A phenylalanine on a helix of the target, a YaaL family protein from an uncultured Eubacterium species, is the landmark of this site. Around it lie aliphatic side chains, a tyrosine, acidic residues and a pair of glutamines. The binder is a 117-residue nanobody.

Target sequence: MSNFFFHPKSQTMAQLLVDAIDHTKLEIDTAYRNFEHALEPDLIDCYIYQLQSAQMRYQFLLNCAKKDANTHIKR

Starting binder: QVQLQESGGGLVQPGGSLRLSCAASGSISSFFFLGWYRQAPGKQRELVAAIIIGGRTLYADSVKGRFTISRDNAKNTVYLQMNSLKPEDTAVYYCTAYSLSSNTRYWGQGTQVTVSS

The two are predicted to dock like this:
């Protein structure tokens, strides 16, 4: 098999974790902005839950990255 | 791990004032959200006032102009100044905080405010 035509970096576990971490950071930033711009008191709880969910997912993904033997090659 | 303790509730006549205090067992300078909610018997709990990131405050329409939320980071205390109180303000008032760094929301046990003639 030629590695030149197909490089699975975007499909490797390490790259999938990096992409998921980056997307979760954007999700946190979005939830942060929704909270900052909140005008409706009834939506505040929704935005707090949104922040909490994204933060929990971010921490999970960081823990997955720590278990990955290749976490240090991303320097 | 942070405990919130409300005080300052009580019985007051319409038009009167009360100041609620919420003492935290730890630093509040790191809290992303600090707020007061209230719940009257048979009603849903509702946000009354909040301090959110950047120091911006948010109030329920029913209390705007009458209530003021503030904080004293040195004393780890959040306040709710309640002026021009009305019978419809009668409720249990809860202090709440959200820490972004620990991703944890804390609640106090509540303090009763009763406004009656």

Nothing here has been made or tested; all structures and binding effects are computed. Numbering runs sequentially along each chain, without an antibody scheme.

The landmark is the target's F35, which the starting binder meets with F32 and F33 of CDR1 and I52 of CDR2. The binder's framework lies against the target's P41, I44 and D45, and CDR3 covers the target's helix from D45 to Q55. Each candidate is built on and compared with the current lead, initially the starting binder.

Under T104K+R105Y, predicted affinity for the target goes down. In the current lead, T104 of CDR3 makes no lasting contact, while R105 forms a salt bridge with the target's D45 and rests against its I48. Tyrosine cannot supply that charge, which may be the cost, but the candidate cannot be placed reliably and its new contacts are unknown. Neither substitution is kept.

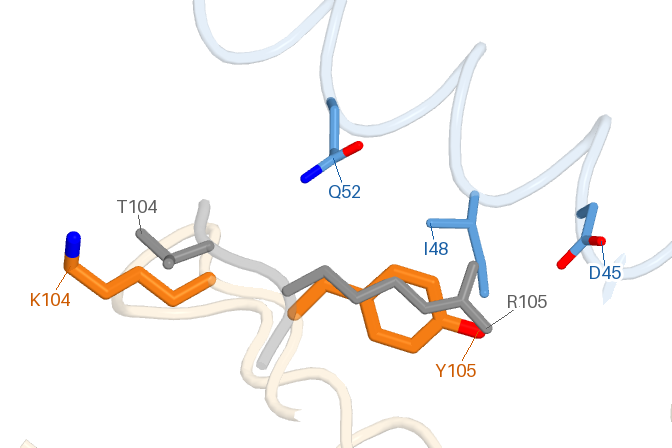
T104K+R105Y beside the target's D45, I48 and Q52, with old side chains in gray, new ones in orange and target residues in blue. Each close-up shows one of several predicted models, with close polar atoms joined by dashes; the discussion ignores those that don't recur across predictions.

F33L+L100F greatly improves predicted binding. In CDR3, L100 meets only the target's Q55; F100 preserves the backbone hydrogen bond to it and also reaches the target's I28, Y32 and L51. In CDR1, the smaller L33 holds the target's F35 but gives up I44 and I48, and the binder's I53 gains contact with F35. A ring covering more hydrophobic surface is a plausible source of the gain, though the substitutions are not separated. Both enter the current lead.

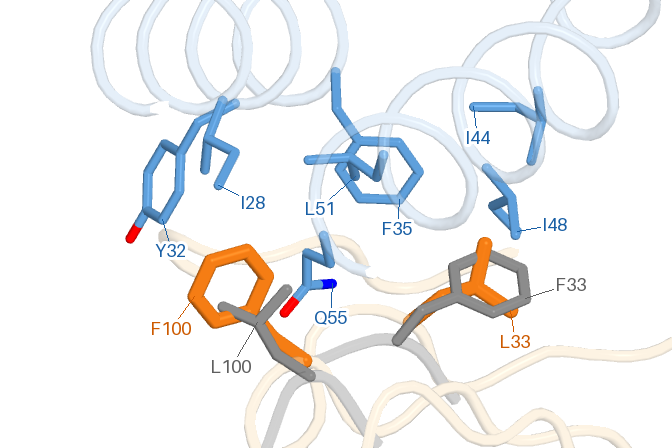
F33L+L100F among the target's I28, Y32, F35, I44, I48, L51 and Q55.

As for Y59V+F100T, the binder is predicted to end up binding worse. Position 59 in CDR2 only grazes the target's P41 with either side chain. The visible loss is at 100, where threonine misses the target's I28 and merely brushes Y32, L51 and Q55, presumably being too short and polar to cover them. The binder's I53 also leaves the target's F35. The current lead stands.

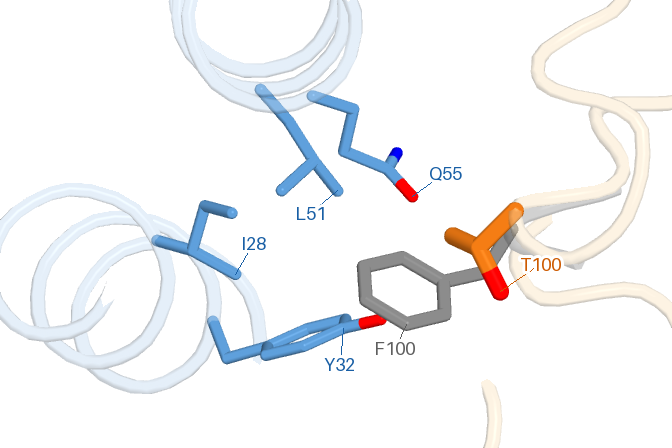
F100T with the target's I28, Y32, L51 and Q55.

Under I53Y+R56Y, computed affinity falls sharply. The current lead sets I53 against the target's F35 and uses R56 to hydrogen bond with the backbone of the target's E36 and A38. Two added rings may crowd this part of CDR2, but with no trustworthy model of the complex that remains a guess. The pair is dropped.

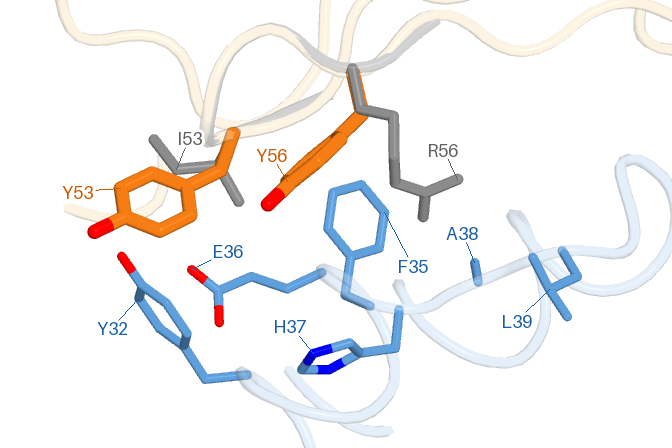
I53Y+R56Y laid onto the earlier design's pose, near the target's Y32, F35, E36 and A38.

F32L+R56G has essentially no effect on predicted binding. Leucine in CDR1 meets the target's Y32 and F35 just as phenylalanine does. Glycine forfeits the hydrogen bonds of R56, and the binder's I53 slips off the target's F35. Either those interactions are worth little or the leucine compensates for them. The current lead is unchanged.

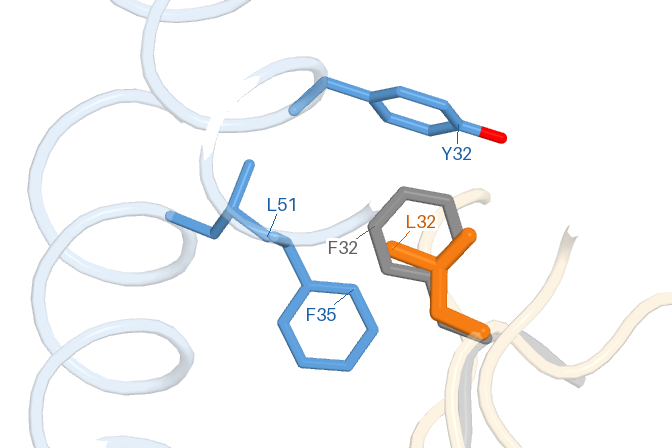
F32L next to the target's Y32, F35 and L51.

As for Y59W, the binder is expected to bind about as well as before. Tryptophan, like tyrosine, only skims the target's P41, so the larger ring seems to have little to cover. A backbone hydrogen bond appears between the binder's N103 and the target's Q52, with no evident benefit. The substitution is not adopted here.

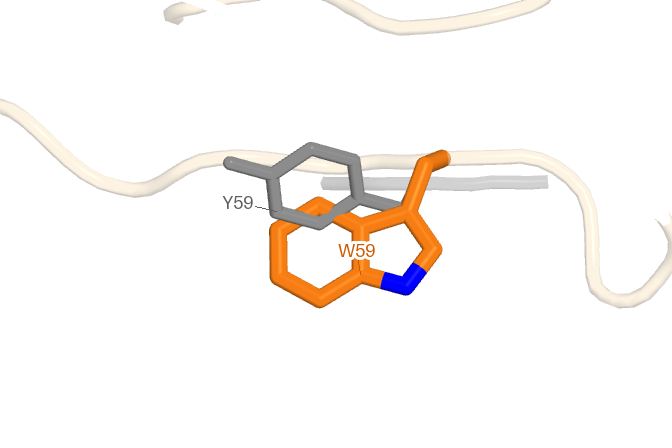
Y59W, with no target residue close enough to be drawn.

Under L33Y+Y59K, predicted affinity drops steeply. Tyrosine at 33 keeps the target's F35 and adds I44 and I48, much like the original phenylalanine, while the binder's I53 loses F35. Lysine at 59 remains on the fringe of the target's P41. The contacts do not explain so large a loss; a hydroxyl among hydrophobic side chains could be costly, but the lysine cannot be cleared. Both are discarded.

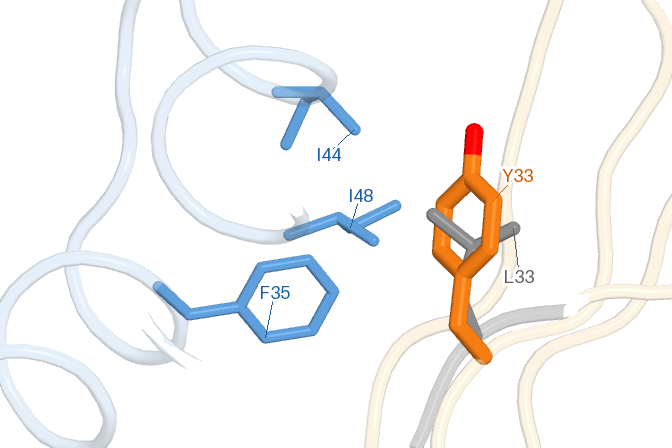
L33Y with the target's F35, I44 and I48.

G54R+Y59W improves binding in the prediction. G54 in CDR2 has no stable contact, whereas arginine lies along the target's E36 and forms a salt bridge with it. The binder's I53 picks up the target's Y32, and its L47 lets go of the target's P41. W59 stays peripheral and is neutral alone on the same lead, so the new charge pair probably supplies the gain. This candidate becomes the current lead.

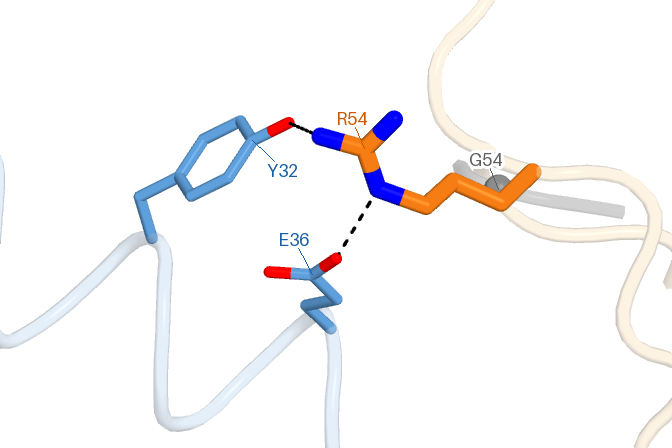
G54R near the target's Y32 and E36.

As for F32I, the binder ends up binding better by computation. Isoleucine meets the same target residues as phenylalanine, Y32 and F35, and the differences appear elsewhere. The binder's L33 now reaches the target's I44 and I48, and F100 sits more firmly on the target's Y32, although R105 leaves I48. The compact, branched side chain may let its neighbors settle closer. F32I is carried forward.

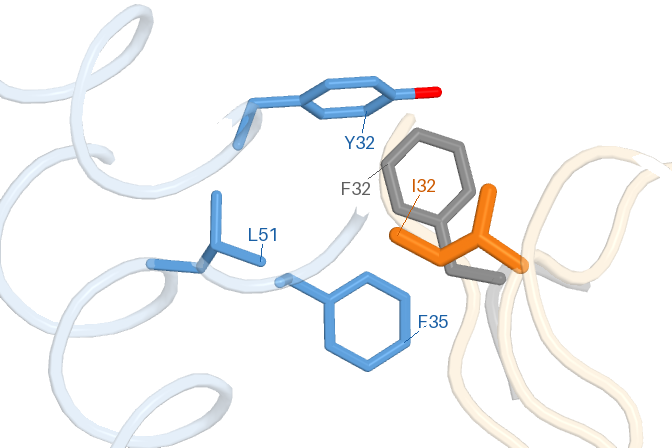
F32I beside the target's Y32, F35 and L51.

Under Y98V+F100W, modelled affinity goes down a long way. Y98 in CDR3 lies over the target's I48 and Q52 and hydrogen bonds to Q55; valine retains only I48. Tryptophan gives up the broad coverage of F100 and just grazes the target's Y32. The binder's L33 and L58 lose contacts too. Valine looks too short and tryptophan too bulky, but their shares of the loss are unknown. Neither is retained.

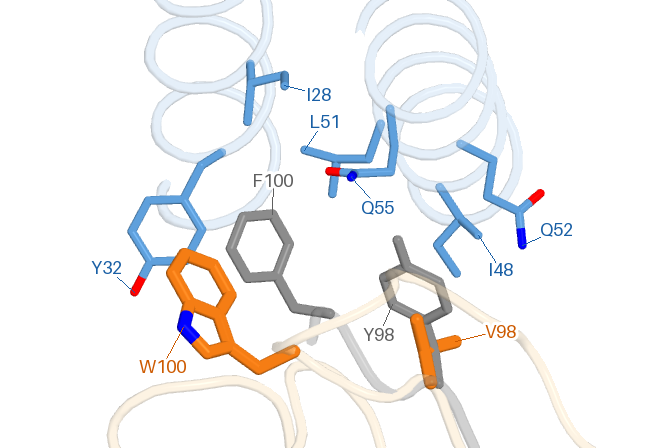
Y98V+F100W with the target's I28, Y32, I48, L51, Q52 and Q55.

Y98Q greatly weakens predicted binding. Glutamine still touches the target's I48 and hydrogen bonds to its Q52, but the bond to Q55 is gone. The binder's L33 also comes away from the target's I44 and I48, and L47 from I44. A flexible amide apparently cannot replace the flat ring, which may brace the surrounding interface. The current lead keeps Y98.

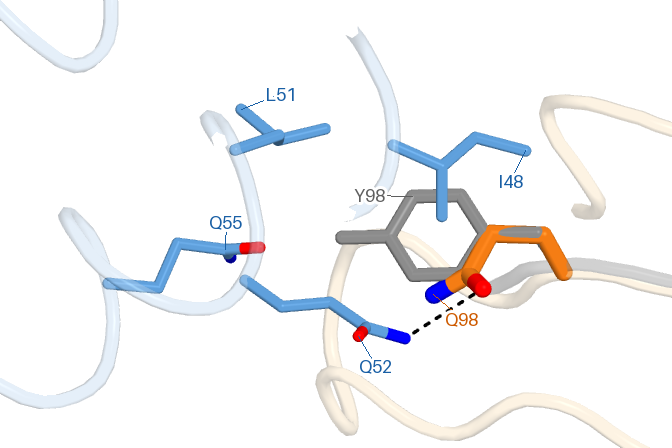
Y98Q facing the target's I48, L51, Q52 and Q55.

As for T104D+R105Y, the binder is predicted to bind worse. Position 104 stays at the edge of the target's Q52. Y105 trades the salt bridge with the target's D45 for a hydrogen bond and gains contact with its I48 and Y49. Both candidates carrying R105Y lose ground, suggesting that the charge is worth more than the added packing, though each also alters 104. The pair is set aside.

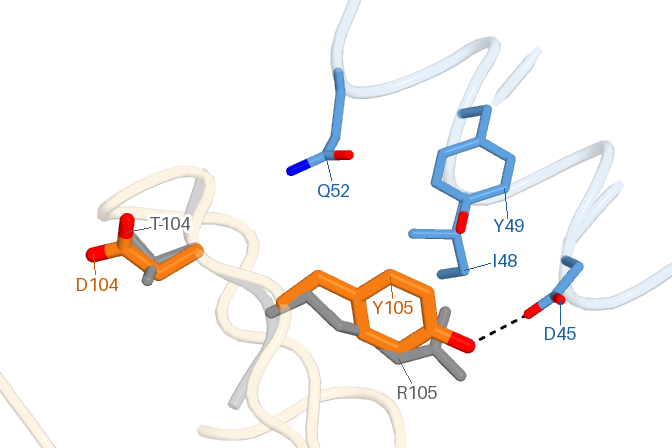
T104D+R105Y with the target's D45, I48, Y49 and Q52.

Under Y98F, expected affinity holds steady. Phenylalanine stays against the target's I48 and Q52 without the hydrogen bond to Q55, and the binder's N103 gains a backbone hydrogen bond to Q52. Taken with Y98Q, this implies that the ring matters and the hydroxyl is dispensable. With nothing gained, tyrosine stays.

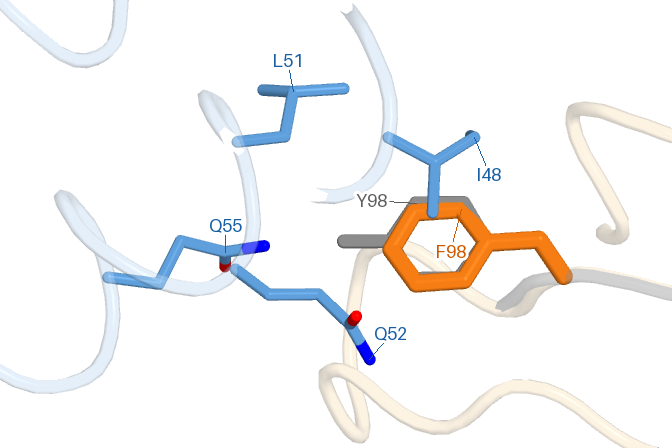
Y98F alongside the target's I48, L51, Q52 and Q55.

R56H+F100L weakens binding in the model. Histidine has only glancing contact with the target's E36 and A38, where R56 hydrogen bonds to the backbone and also leans on H37. Leucine at 100 keeps the target's Y32 and L51 but loses I28 and Q55, and the binder's L33 loses the target's I44 and I48. Shorter reach at either position could be responsible. The current lead remains.

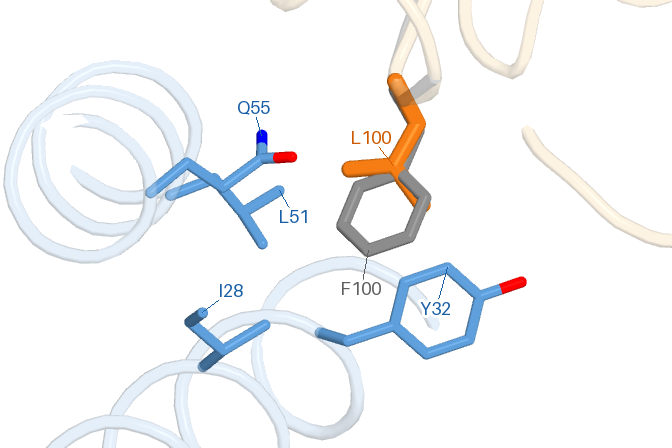
F100L with the target's I28, Y32, L51 and Q55.

As for Y98Q+N103I, the binder ends up with much worse predicted binding. N103 in CDR3 hydrogen bonds to the target's Q55 and the backbone of Q52, which an isoleucine side chain cannot do. No dependable binding geometry emerges, and since Y98Q alone causes a large loss, the effect of N103I is unresolved. Neither goes forward.

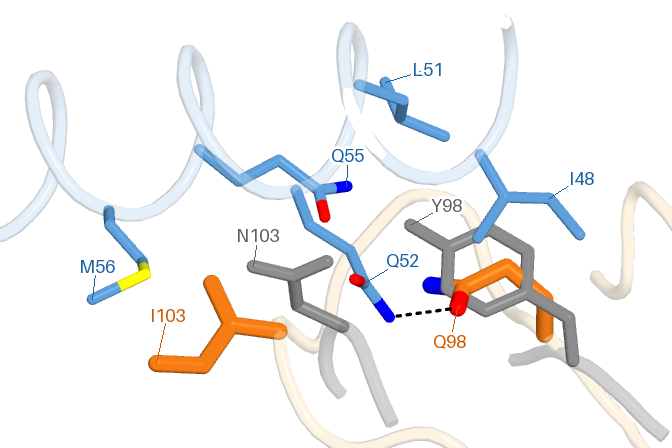
Y98Q+N103I near the target's I48, L51, Q52, Q55 and M56.

Under L33Q+I52Y, computed affinity declines severely. The binder's L33 and I52 both bear on the target's F35, with L33 extending to I44 and I48. Adding an amide and a bulky ring plausibly disrupts this hydrophobic cluster, but the modelled complex is too uncertain to show how. The candidate is dropped.

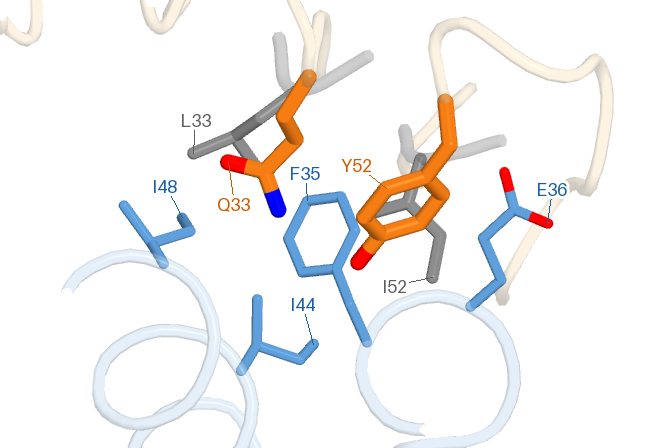
L33Q+I52Y around the target's F35, E36, I44 and I48.

L33M+R56V markedly weakens predicted binding. Methionine keeps the target's F35 and I48 but misses I44. Valine loses the hold of R56 on the target's E36, H37 and A38, while the binder's R105 regains the target's I48. Because the earlier candidate with R56G holds level, those lost hydrogen bonds may not be the whole explanation. Neither substitution is adopted.

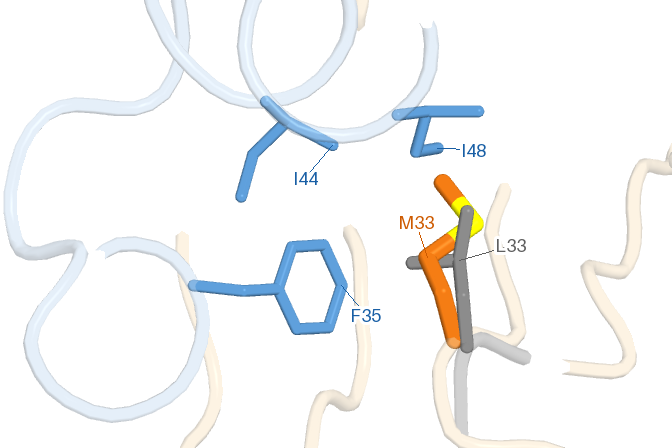
L33M with the target's F35, I44 and I48.

The best design overall carries F32I+F33L+G54R+Y59W+L100F. It is predicted to bind far better than the starting binder, and its interface is modelled with confidence.

Final binder: QVQLQESGGGLVQPGGSLRLSCAASGSISSFILLGWYRQAPGKQRELVAAIIIRGRTLWADSVKGRFTISRDNAKNTVYLQMNSLKPEDTAVYYCTAYSFSSNTRYWGQGTQVTVSS

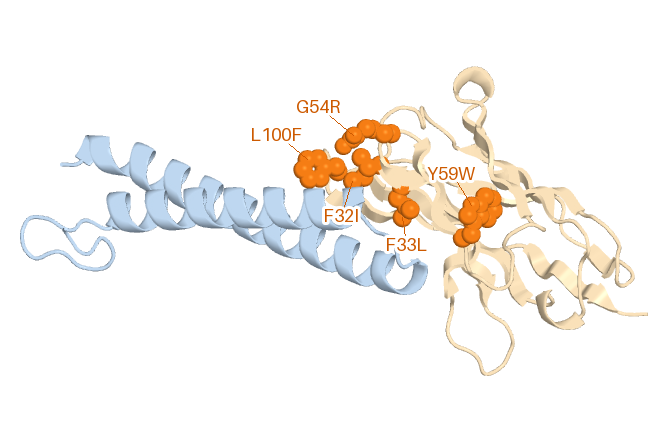
The whole final complex, with the target in pale blue, the binder in pale orange and side chains that differ from the start as orange spheres.

The predictions favor aliphatic side chains around the target's F35: isoleucine at binder positions 32, 52 and 53, and leucine at 33, which also covers the target's I44 and I48. Only the preference at 32 rests on a single substitution. In CDR3 they favor two rings, tyrosine or phenylalanine at 98 over the target's I48 and Q52, and phenylalanine at 100 across its I28, Y32, L51 and Q55.

Around this core, the favored design pairs R54 with the target's E36 and R105 with its D45. It retains R56 against the backbone of the target's E36 and A38, and N103 by its Q52 and Q55, though neither is shown to be essential. The framework's Y37 and L47 contact the target but are never varied, and position 59 offers little direct contact.

The clearest thing the predictions argue against is losing the ring at 98. On the evidence of paired substitutions, they also disfavor threonine, leucine or tryptophan at 100, tyrosine, glutamine or methionine at 33, tyrosine at 52 or 53, and giving up the positive charge at 105.